Point mutations in a minibinder against 7,8-dihydroneopterin aldolase

The target was 7,8-dihydroneopterin aldolase.

Target sequence: MASPSTSHMDIPKGDKLVLRGLKFHGYHGVKPEETKLGQKFLVDVDAWMDLRPAGKSDCLSDTLSYTDIYRIVKEIVEGPPRKLLENVAELIASTTLNRYPQVSAVRVQVGKPHVAVQGPVDYLGVEIIRHRNLDV

Starting binder: GLAMKNYRLRKARQLQRQYLRLHALAKKILDKLSEADIQKVVGYYKAYDKYSEAYVDLVNDDNADEDAIKYNFDQAEKALNKMQAFLEKKAAE

The two are predicted to dock like this:
């Protein structure tokens, strides 16, 4: 049977939490203006988890609050500077998976607005998908 | 209405263009800016960002208080005008 470790390219299916348009000021990058002046970073997150329990109960304790994922993104983007957006996205995804066992997969898109691409392009960035890897 | 919403969103985009011009100016004169100067410029960025985001959110809310819309726009614009004055002063030094 196919190795579980080769599934990181698969697009997750099923219920998910959706966060769009998270914006935080950060200092990620390698250029002096990026590391000293900083800029706004744009983040989208999808977190796959079963939403049926909360849908039936209408209880906050049966779901993961989007505020919790929002806080992870804020802490990382506003936290210690990273050189690569790939690393920022990786930290958001891995932190989300590590803190919330009910999340089976995470999609993270990190971008930055730029004067040179203000036309029909809203940002340039990276998108990653990470699946829970359970070596128990 | 839709015409007023589109007008207000266009105003937000005009502020965004001013912000991007000022960021480019700060980049151009970065080596003239002390650490304290940089912190002040970042403070203006953050104020602009806070108020402009609130403005856009209110513009997209059909039930928004008209005074709140005006307040947040004025504050975002004020932050950019302060940033501009500060950077132009530093550029001239």
């Amino acid at each position: 049977m196919a190795s579980p470790s080769t599934s990181h390219m698969d697009i997750p299916k099923g219920d998910k939490l959706v966060l769009r348009g998270l914006k935080f000021h950060g200092y990620h990058g390698v250029k002096p203006e990026e590391t000293k002046l900083g800029q706004k970073f744009l983040v989208d997150v999808d977190a796959w988890m079963d939403l049926r329990p909360a849908g039936k109960s209408d209880c906050l304790s049966d779901t993961l609050s989007y505020t919790d994922i929002y806080r992870i993104v804020k802490e990382i983007v506003e936290g210690p500077p990273r050189k690569l957006l790939e690393n920022v996205a990786e930290l958001i995804a891995s932190t989300t998976l590590n803190r919330y066992p009910q999340v089976s997969a995470v999609r993270v898109q990190v971008g930055k607005p730029h004067v040179a691409v203000q036309g029909p392009v809203d940002y340039l960035g990276v998108e990653i998908i990470r699946h829970r890897n359970l070596d128990v | 209405g839709l015409a007023m919403k589109n007008y207000r969103l266009r105003k937000a985009r005009q502020l965004q263009r001013q912000y991007l011009r000022l960021h480019a100016l700060a980049k151009k004169i970065l080596d003239k800016l002390s650490e304290a100067d940089i912190q002040k410029v970042v403070g203006y960025y953050k104020a602009y960002d806070k108020y402009s985001e609130a403005y856009v959110d209110l513009v997209n809310d059909d039930n928004a208080d008209e005074d709140a819309i005006k307040y947040n726009f004025d504050q975002a614009e004020k932050a950019l005008n302060k940033m501009q004055a500060f950077l132009e002063k530093k550029a001239a030094e």

All structures and outcomes here were predicted by computer, and none was tested at the bench.

Round 1 changed Lys46 to Arg in the binder's second helix, where the lysine lay against target His25. The mutation was predicted to leave binding as it was, so the parent sequence, meaning the best design so far, stayed the same. Arginine also rested on His25, probably because the two long, positive side chains offer similar surfaces. The binder shifted and picked up contacts with target Glu33, Val115 and Val117, to no net benefit.

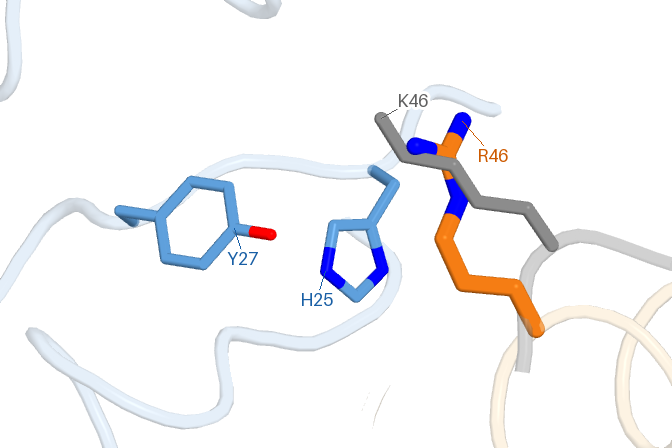
Lys46 to Arg near target His25 and Tyr27, with the old side chain gray, the new one orange and target residues blue. Each close-up shows one of several predicted models, with close polar atoms joined by dashes; the description keeps to bonds found in a majority of the models.

Round 2 changed Leu30 to Asp in the binder's first helix, where the leucine nestled against target Pro32, Lys36 and Leu37. The computed verdict was strongly detrimental. The variant could not be placed reliably on the target. A likely reason was the cost of stripping water from a carboxylate to set it against a largely nonpolar patch.

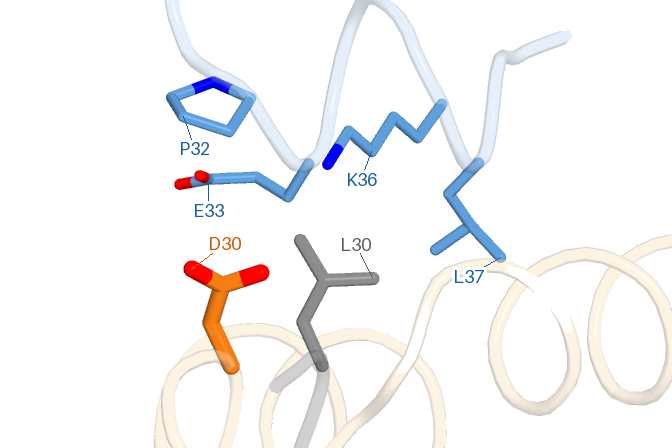
Leu30 to Asp, with target Pro32, Glu33, Lys36 and Leu37.

Round 3 changed His23 to Asn in the first helix, replacing a ring that hydrogen bonded to the backbone of target Gly38. The bottom line was no real change in predicted binding. Asparagine lost that bond and only grazed target Leu37, which suggested that the histidine had contributed little.

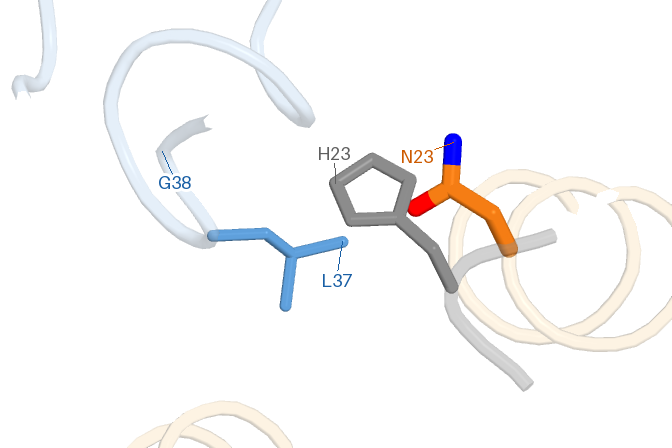
His23 to Asn, with target Leu37 and Gly38.

Round 4 changed Leu20 to Phe, at a first-helix position touching target Gln118. In silico, the variant's affinity was on par with the parent sequence. The ring lay against target His114 and Val115 instead, apparently trading one contact for others of similar worth.

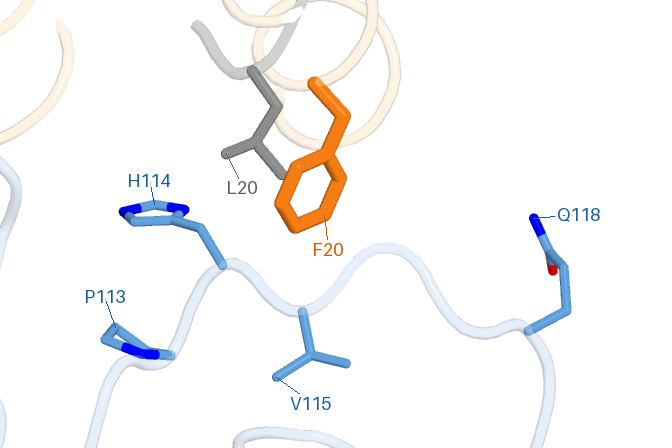
Leu20 to Phe, with target Pro113, His114, Val115 and Gln118.

Round 5 changed Lys27 to Asn in the first helix. The lysine ran alongside target Glu33 and formed a salt bridge with it. The prediction flagged this variant as probably looser than the parent sequence. No dependable bound structure emerged, so contacts could not explain the loss, though asparagine's poor fit in helices may have mattered.

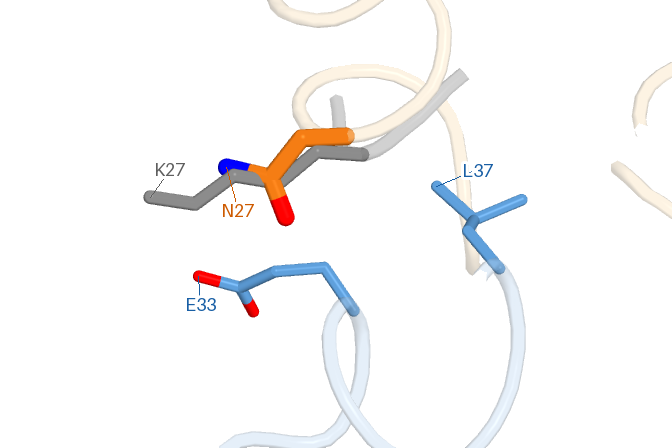
Lys27 to Asn, with target Glu33 and Leu37.

Round 6 changed Asp49 to Glu in the second helix, where the aspartate made a salt bridge with target Lys40. This mutation weakened predicted binding, and the binder's placement became uncertain. Since the charge was unchanged, the extra methylene may have put the carboxylate somewhere less suitable.

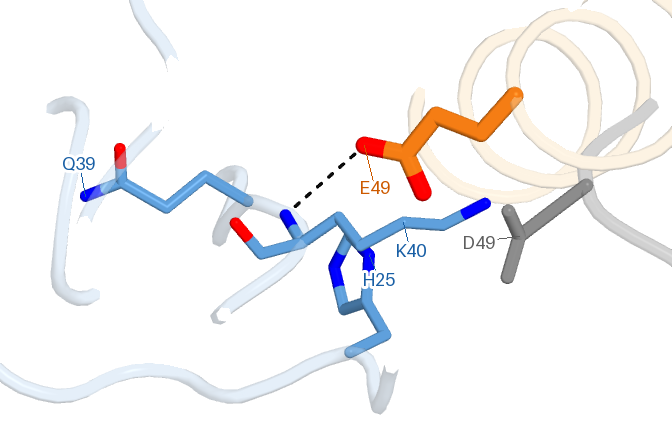
Asp49 to Glu, with target His25, Gln39 and Lys40.

Round 7 changed His23 to Tyr, again replacing the histidine bonded to the backbone of target Gly38. The computed verdict was beneficial, and this variant became the parent sequence. Tyrosine lay against target Glu33 and Leu37. Its larger ring probably covered the leucine and the carbon stem of the glutamate better than histidine had.

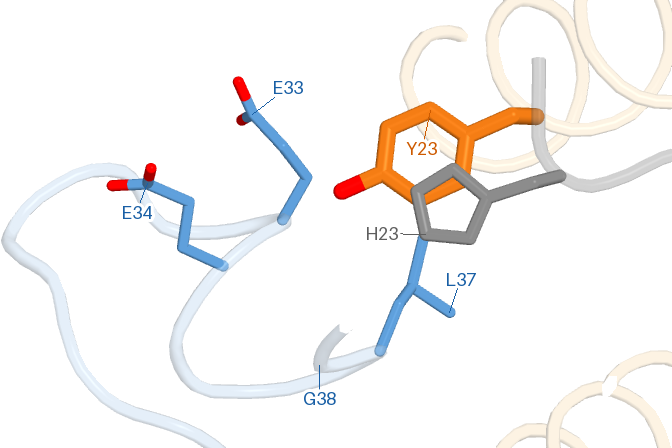
His23 to Tyr, with target Glu33, Glu34, Leu37 and Gly38.

Round 8 tried Lys27 to Asn with the binder's Tyr23 in place and the lysine still paired with target Glu33. The upshot was poorer predicted binding. Asparagine touched Glu33 without a salt bridge, while binder Tyr23 and Tyr45 gained hydrogen bonds to the backbones of target Glu33 and Lys40, respectively. Those gains may have been outweighed by putting a weak helix former in the helix.

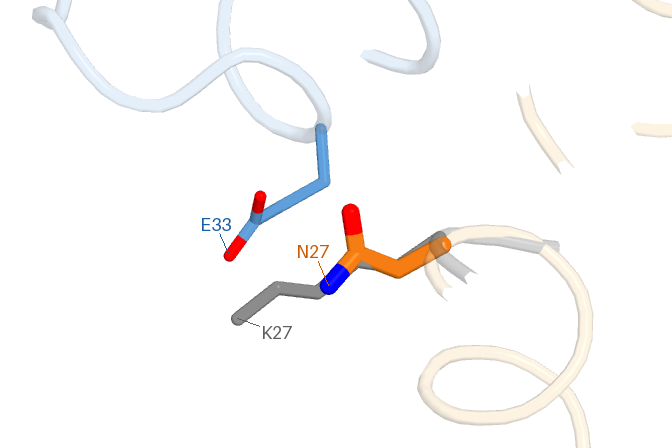
Lys27 to Asn beside target Glu33.

Round 9 changed Lys27 to Ala, replacing the same partner of target Glu33. In silico, affinity improved over the parent sequence, and the mutation was carried forward alongside Tyr23. Alanine still touched Glu33, and binder Tyr23 and Tyr45 gained hydrogen bonds to the backbones of target Gly38 and Lys40, respectively. The salt bridge was evidently dispensable. A small side chain that favors helices may have let the binder settle more snugly.

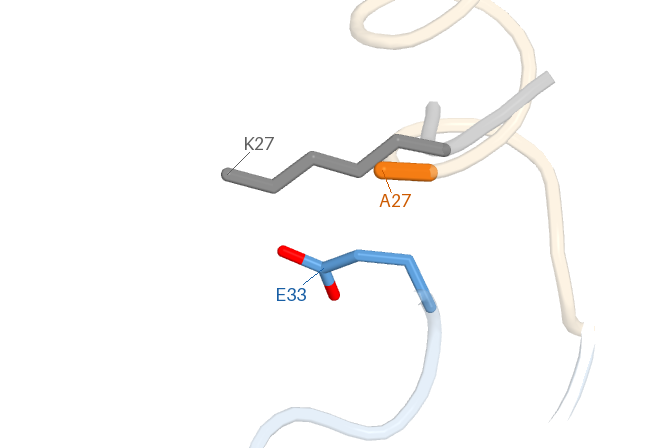
Lys27 to Ala beside target Glu33.

Round 10 changed Leu30 to Trp, at the contact with target Pro32, Lys36 and Leu37. The prediction marked it as probably much looser than the parent sequence. Tryptophan reached all three plus Glu33, but the binder moved. Its Tyr23 and Tyr45 lost their bonds to target Gly38 and Lys40, and its Ile38 left target Lys36. New contacts with target Pro113 and His25 did not compensate. The indole was probably too bulky to fit without disturbing the rest of the interface.

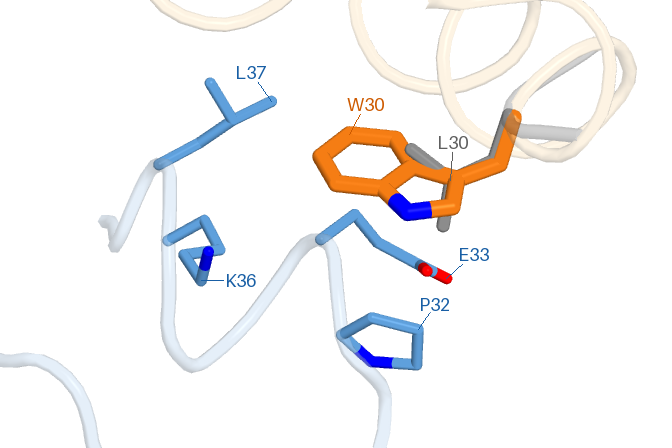
Leu30 to Trp, with the old binder overlaid on the new pose beside target Pro32, Glu33, Lys36 and Leu37.

Round 11 changed Glu53 to Arg in the second helix, where the glutamate leaned on target Lys23 and formed a salt bridge with it. The mutation weakened modelled binding. Arginine stayed against Lys23, so an attraction had presumably turned into repulsion between two positive charges.

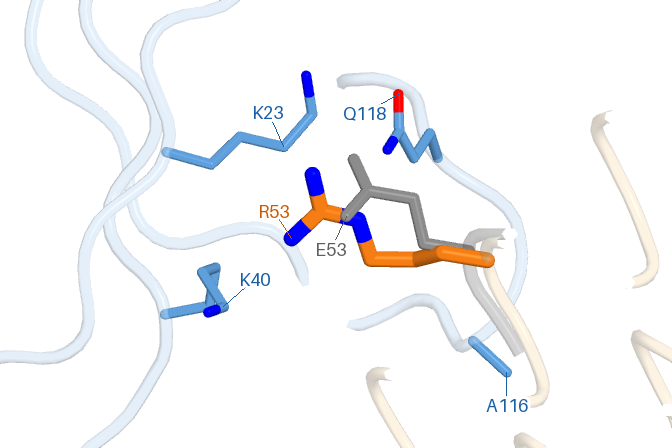
Glu53 to Arg, with target Lys23, Lys40, Ala116 and Gln118.

Round 12 changed Leu30 to Asn, facing target Pro32, Lys36 and Leu37. The predicted effect was severely detrimental, with no trustworthy bound arrangement. Asparagine is neutral, so the earlier aspartate result was probably about more than charge. This patch seemed to need a hydrophobic partner.

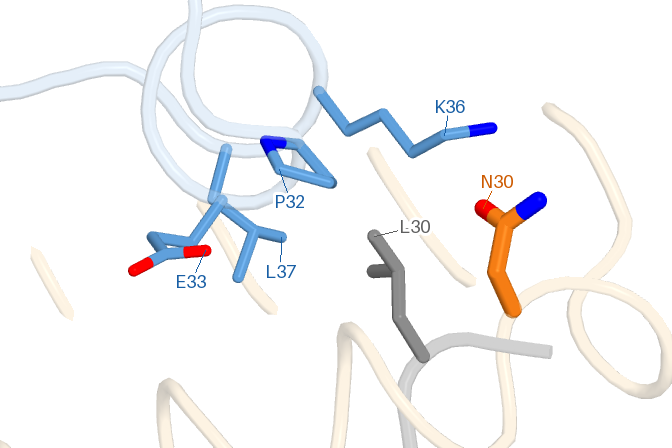
Leu30 to Asn, with target Pro32, Glu33, Lys36 and Leu37.

Round 13 changed Gln16 to Ile in the first helix, where the glutamine rested on target His114 and Val115. On balance, predicted binding was unaffected, and glutamine stayed. Isoleucine made no consistent contact with the target, suggesting that this position bore little of the load.

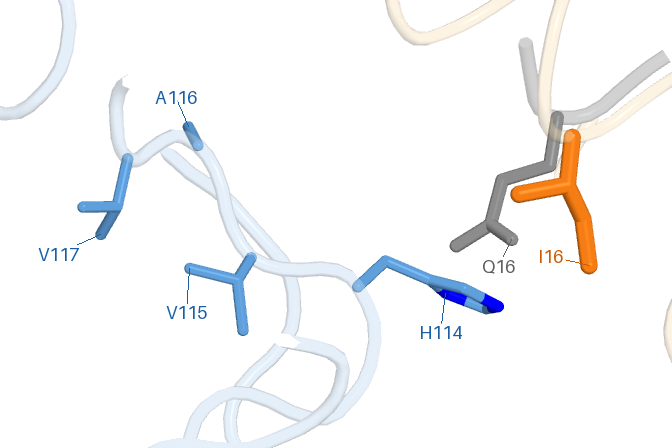
Gln16 to Ile, with target His114, Val115, Ala116 and Val117.

Round 14 changed Ala27 to Tyr, where the binder's methyl group met target Glu33. Computed affinity declined sharply relative to the parent sequence. Tyrosine also touched Glu33, so the contacts alone did not explain the drop. Crowding by a large, rigid ring was one plausible cause.

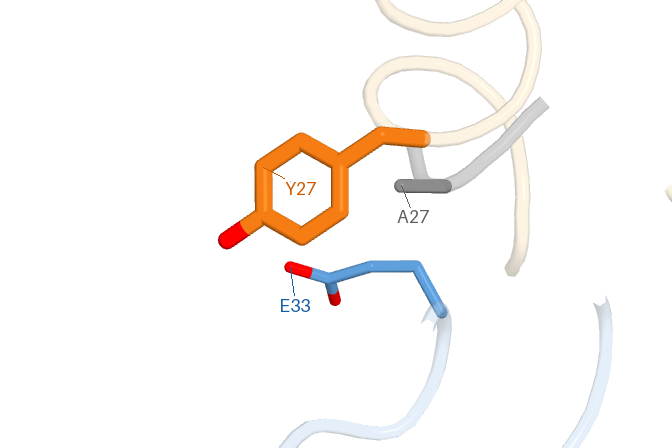
Binder Ala27 to Tyr beside target Glu33.

Round 15 changed Tyr23 to Leu. In the parent sequence, this tyrosine covered target Glu33 and Leu37 and hydrogen bonded to the backbones of Glu33 and Gly38. The prediction flagged the variant as probably looser. Leucine kept only a contact with Glu33, and binder Leu30 lost touch with target Leu37, although binder Glu53 gained a salt bridge to target Lys40. Hydrophobicity alone apparently could not replace tyrosine's reach and hydroxyl group.

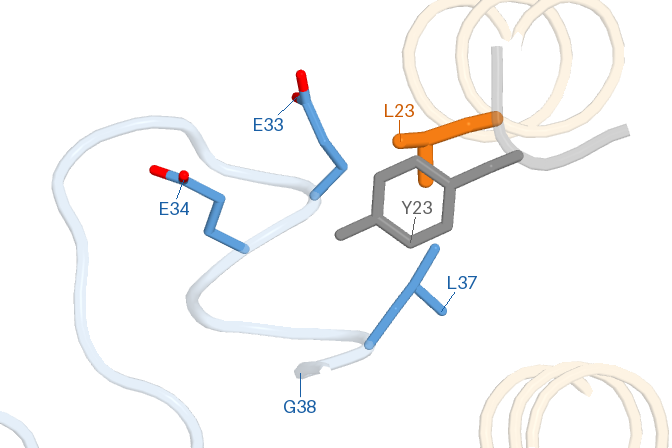
Tyr23 to Leu, with target Glu33, Glu34, Leu37 and Gly38.

Round 16 changed Leu30 to Val, at the side chain spanning target Pro32, Lys36 and Leu37. The mutation was predicted to weaken binding. Valine reached only Lys36, and a new salt bridge from binder Asp31 to that lysine did not make up the difference. The loss was milder than with the other replacements here, consistent with a side chain that was suitably nonpolar but too short.

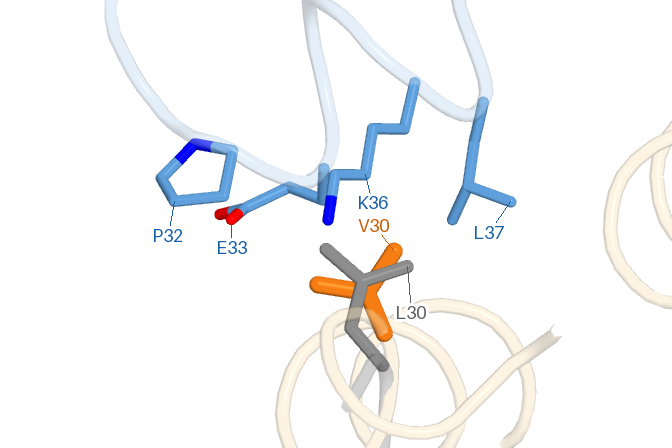
Leu30 to Val, with target Pro32, Glu33, Lys36 and Leu37.

Round 17 changed Ala27 to Glu, where alanine sat against target Glu33. The computed verdict was strongly detrimental. The new glutamate remained against Glu33, bringing two negative charges close together, and their repulsion was the likely cause.

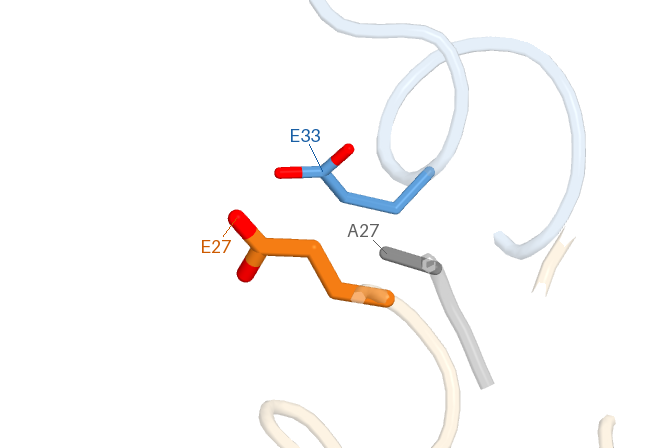
Ala27 to Glu beside target Glu33.

Round 18 changed Tyr45 to Ile in the second helix. The tyrosine lay against target His25 and Gln39 and hydrogen bonded to the backbone of Lys40. The bottom line was improved predicted binding, and Ile45 joined the parent sequence. Isoleucine only brushed target His25 and Leu37. Binder Glu53 came against target Lys40 and moved its salt bridge there from target Lys23, while binder Asp49 lost its own bridge to Lys40. These contacts did not clearly explain the gain, though a smaller side chain may have let the helix sit more comfortably.

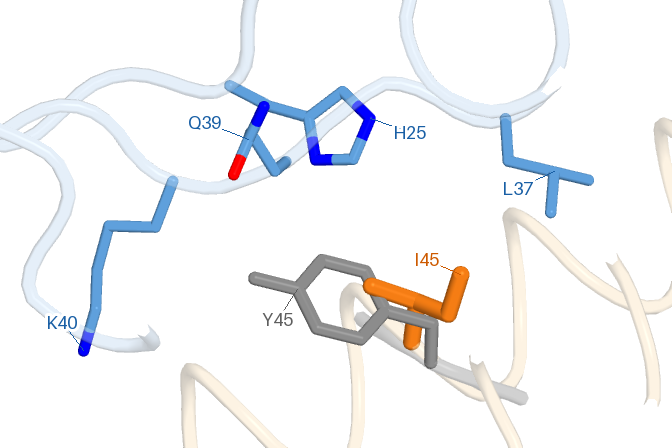
Tyr45 to Ile, with target His25, Leu37, Gln39 and Lys40.

Round 19 tried Leu30 to Trp on this new parent sequence, whose leucine still met target Pro32, Lys36 and Leu37. In silico, affinity fell steeply. Tryptophan again kept those partners and added Glu33, while binder Glu53 no longer lay against target Lys40. Excess bulk remained the likely problem, despite the wider contact.

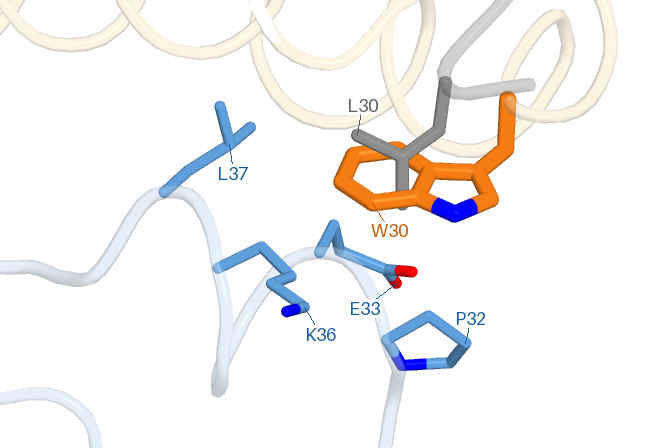
Leu30 to Trp, with target Pro32, Glu33, Lys36 and Leu37.

The best design overall came from round 18 and combined His23 to Tyr, Lys27 to Ala and Tyr45 to Ile. It was predicted to bind far better than the starting binder, and its interface was modelled with confidence.

Final binder: GLAMKNYRLRKARQLQRQYLRLYALAAKILDKLSEADIQKVVGYIKAYDKYSEAYVDLVNDDNADEDAIKYNFDQAEKALNKMQAFLEKKAAE

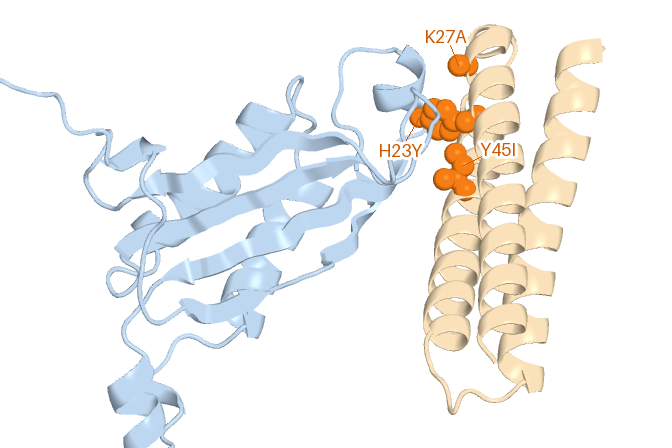
The final complex, with the target pale blue, the binder pale orange and the side chains that differ from the start as orange spheres.

Taken together, the predictions favored a first helix fitted closely to the target's stretch from Pro32 to Gly38. Binder position 30 did best with leucine, which spanned target Pro32, Lys36 and Leu37, while binder Ile38, Val41 and Val42 added nonpolar contacts around the latter two. Position 23 favored tyrosine, whose ring covered target Glu33 and Leu37 and whose hydroxyl could bond to the backbone. Position 27 favored a small alanine, even over a lysine that paired with target Glu33.

On the second helix, the predictions preferred isoleucine to tyrosine at 45, aspartate to glutamate at 49 in the starting background, and an acidic residue at 53 facing target Lys23 and Lys40. Binder positions 16, 20 and 46 each tolerated the one alternative tried. The choices to avoid, as modelled, were a polar, shorter or much bulkier side chain at 30, leucine in place of tyrosine at 23, asparagine, tyrosine or glutamate at 27, and a positive charge at 53.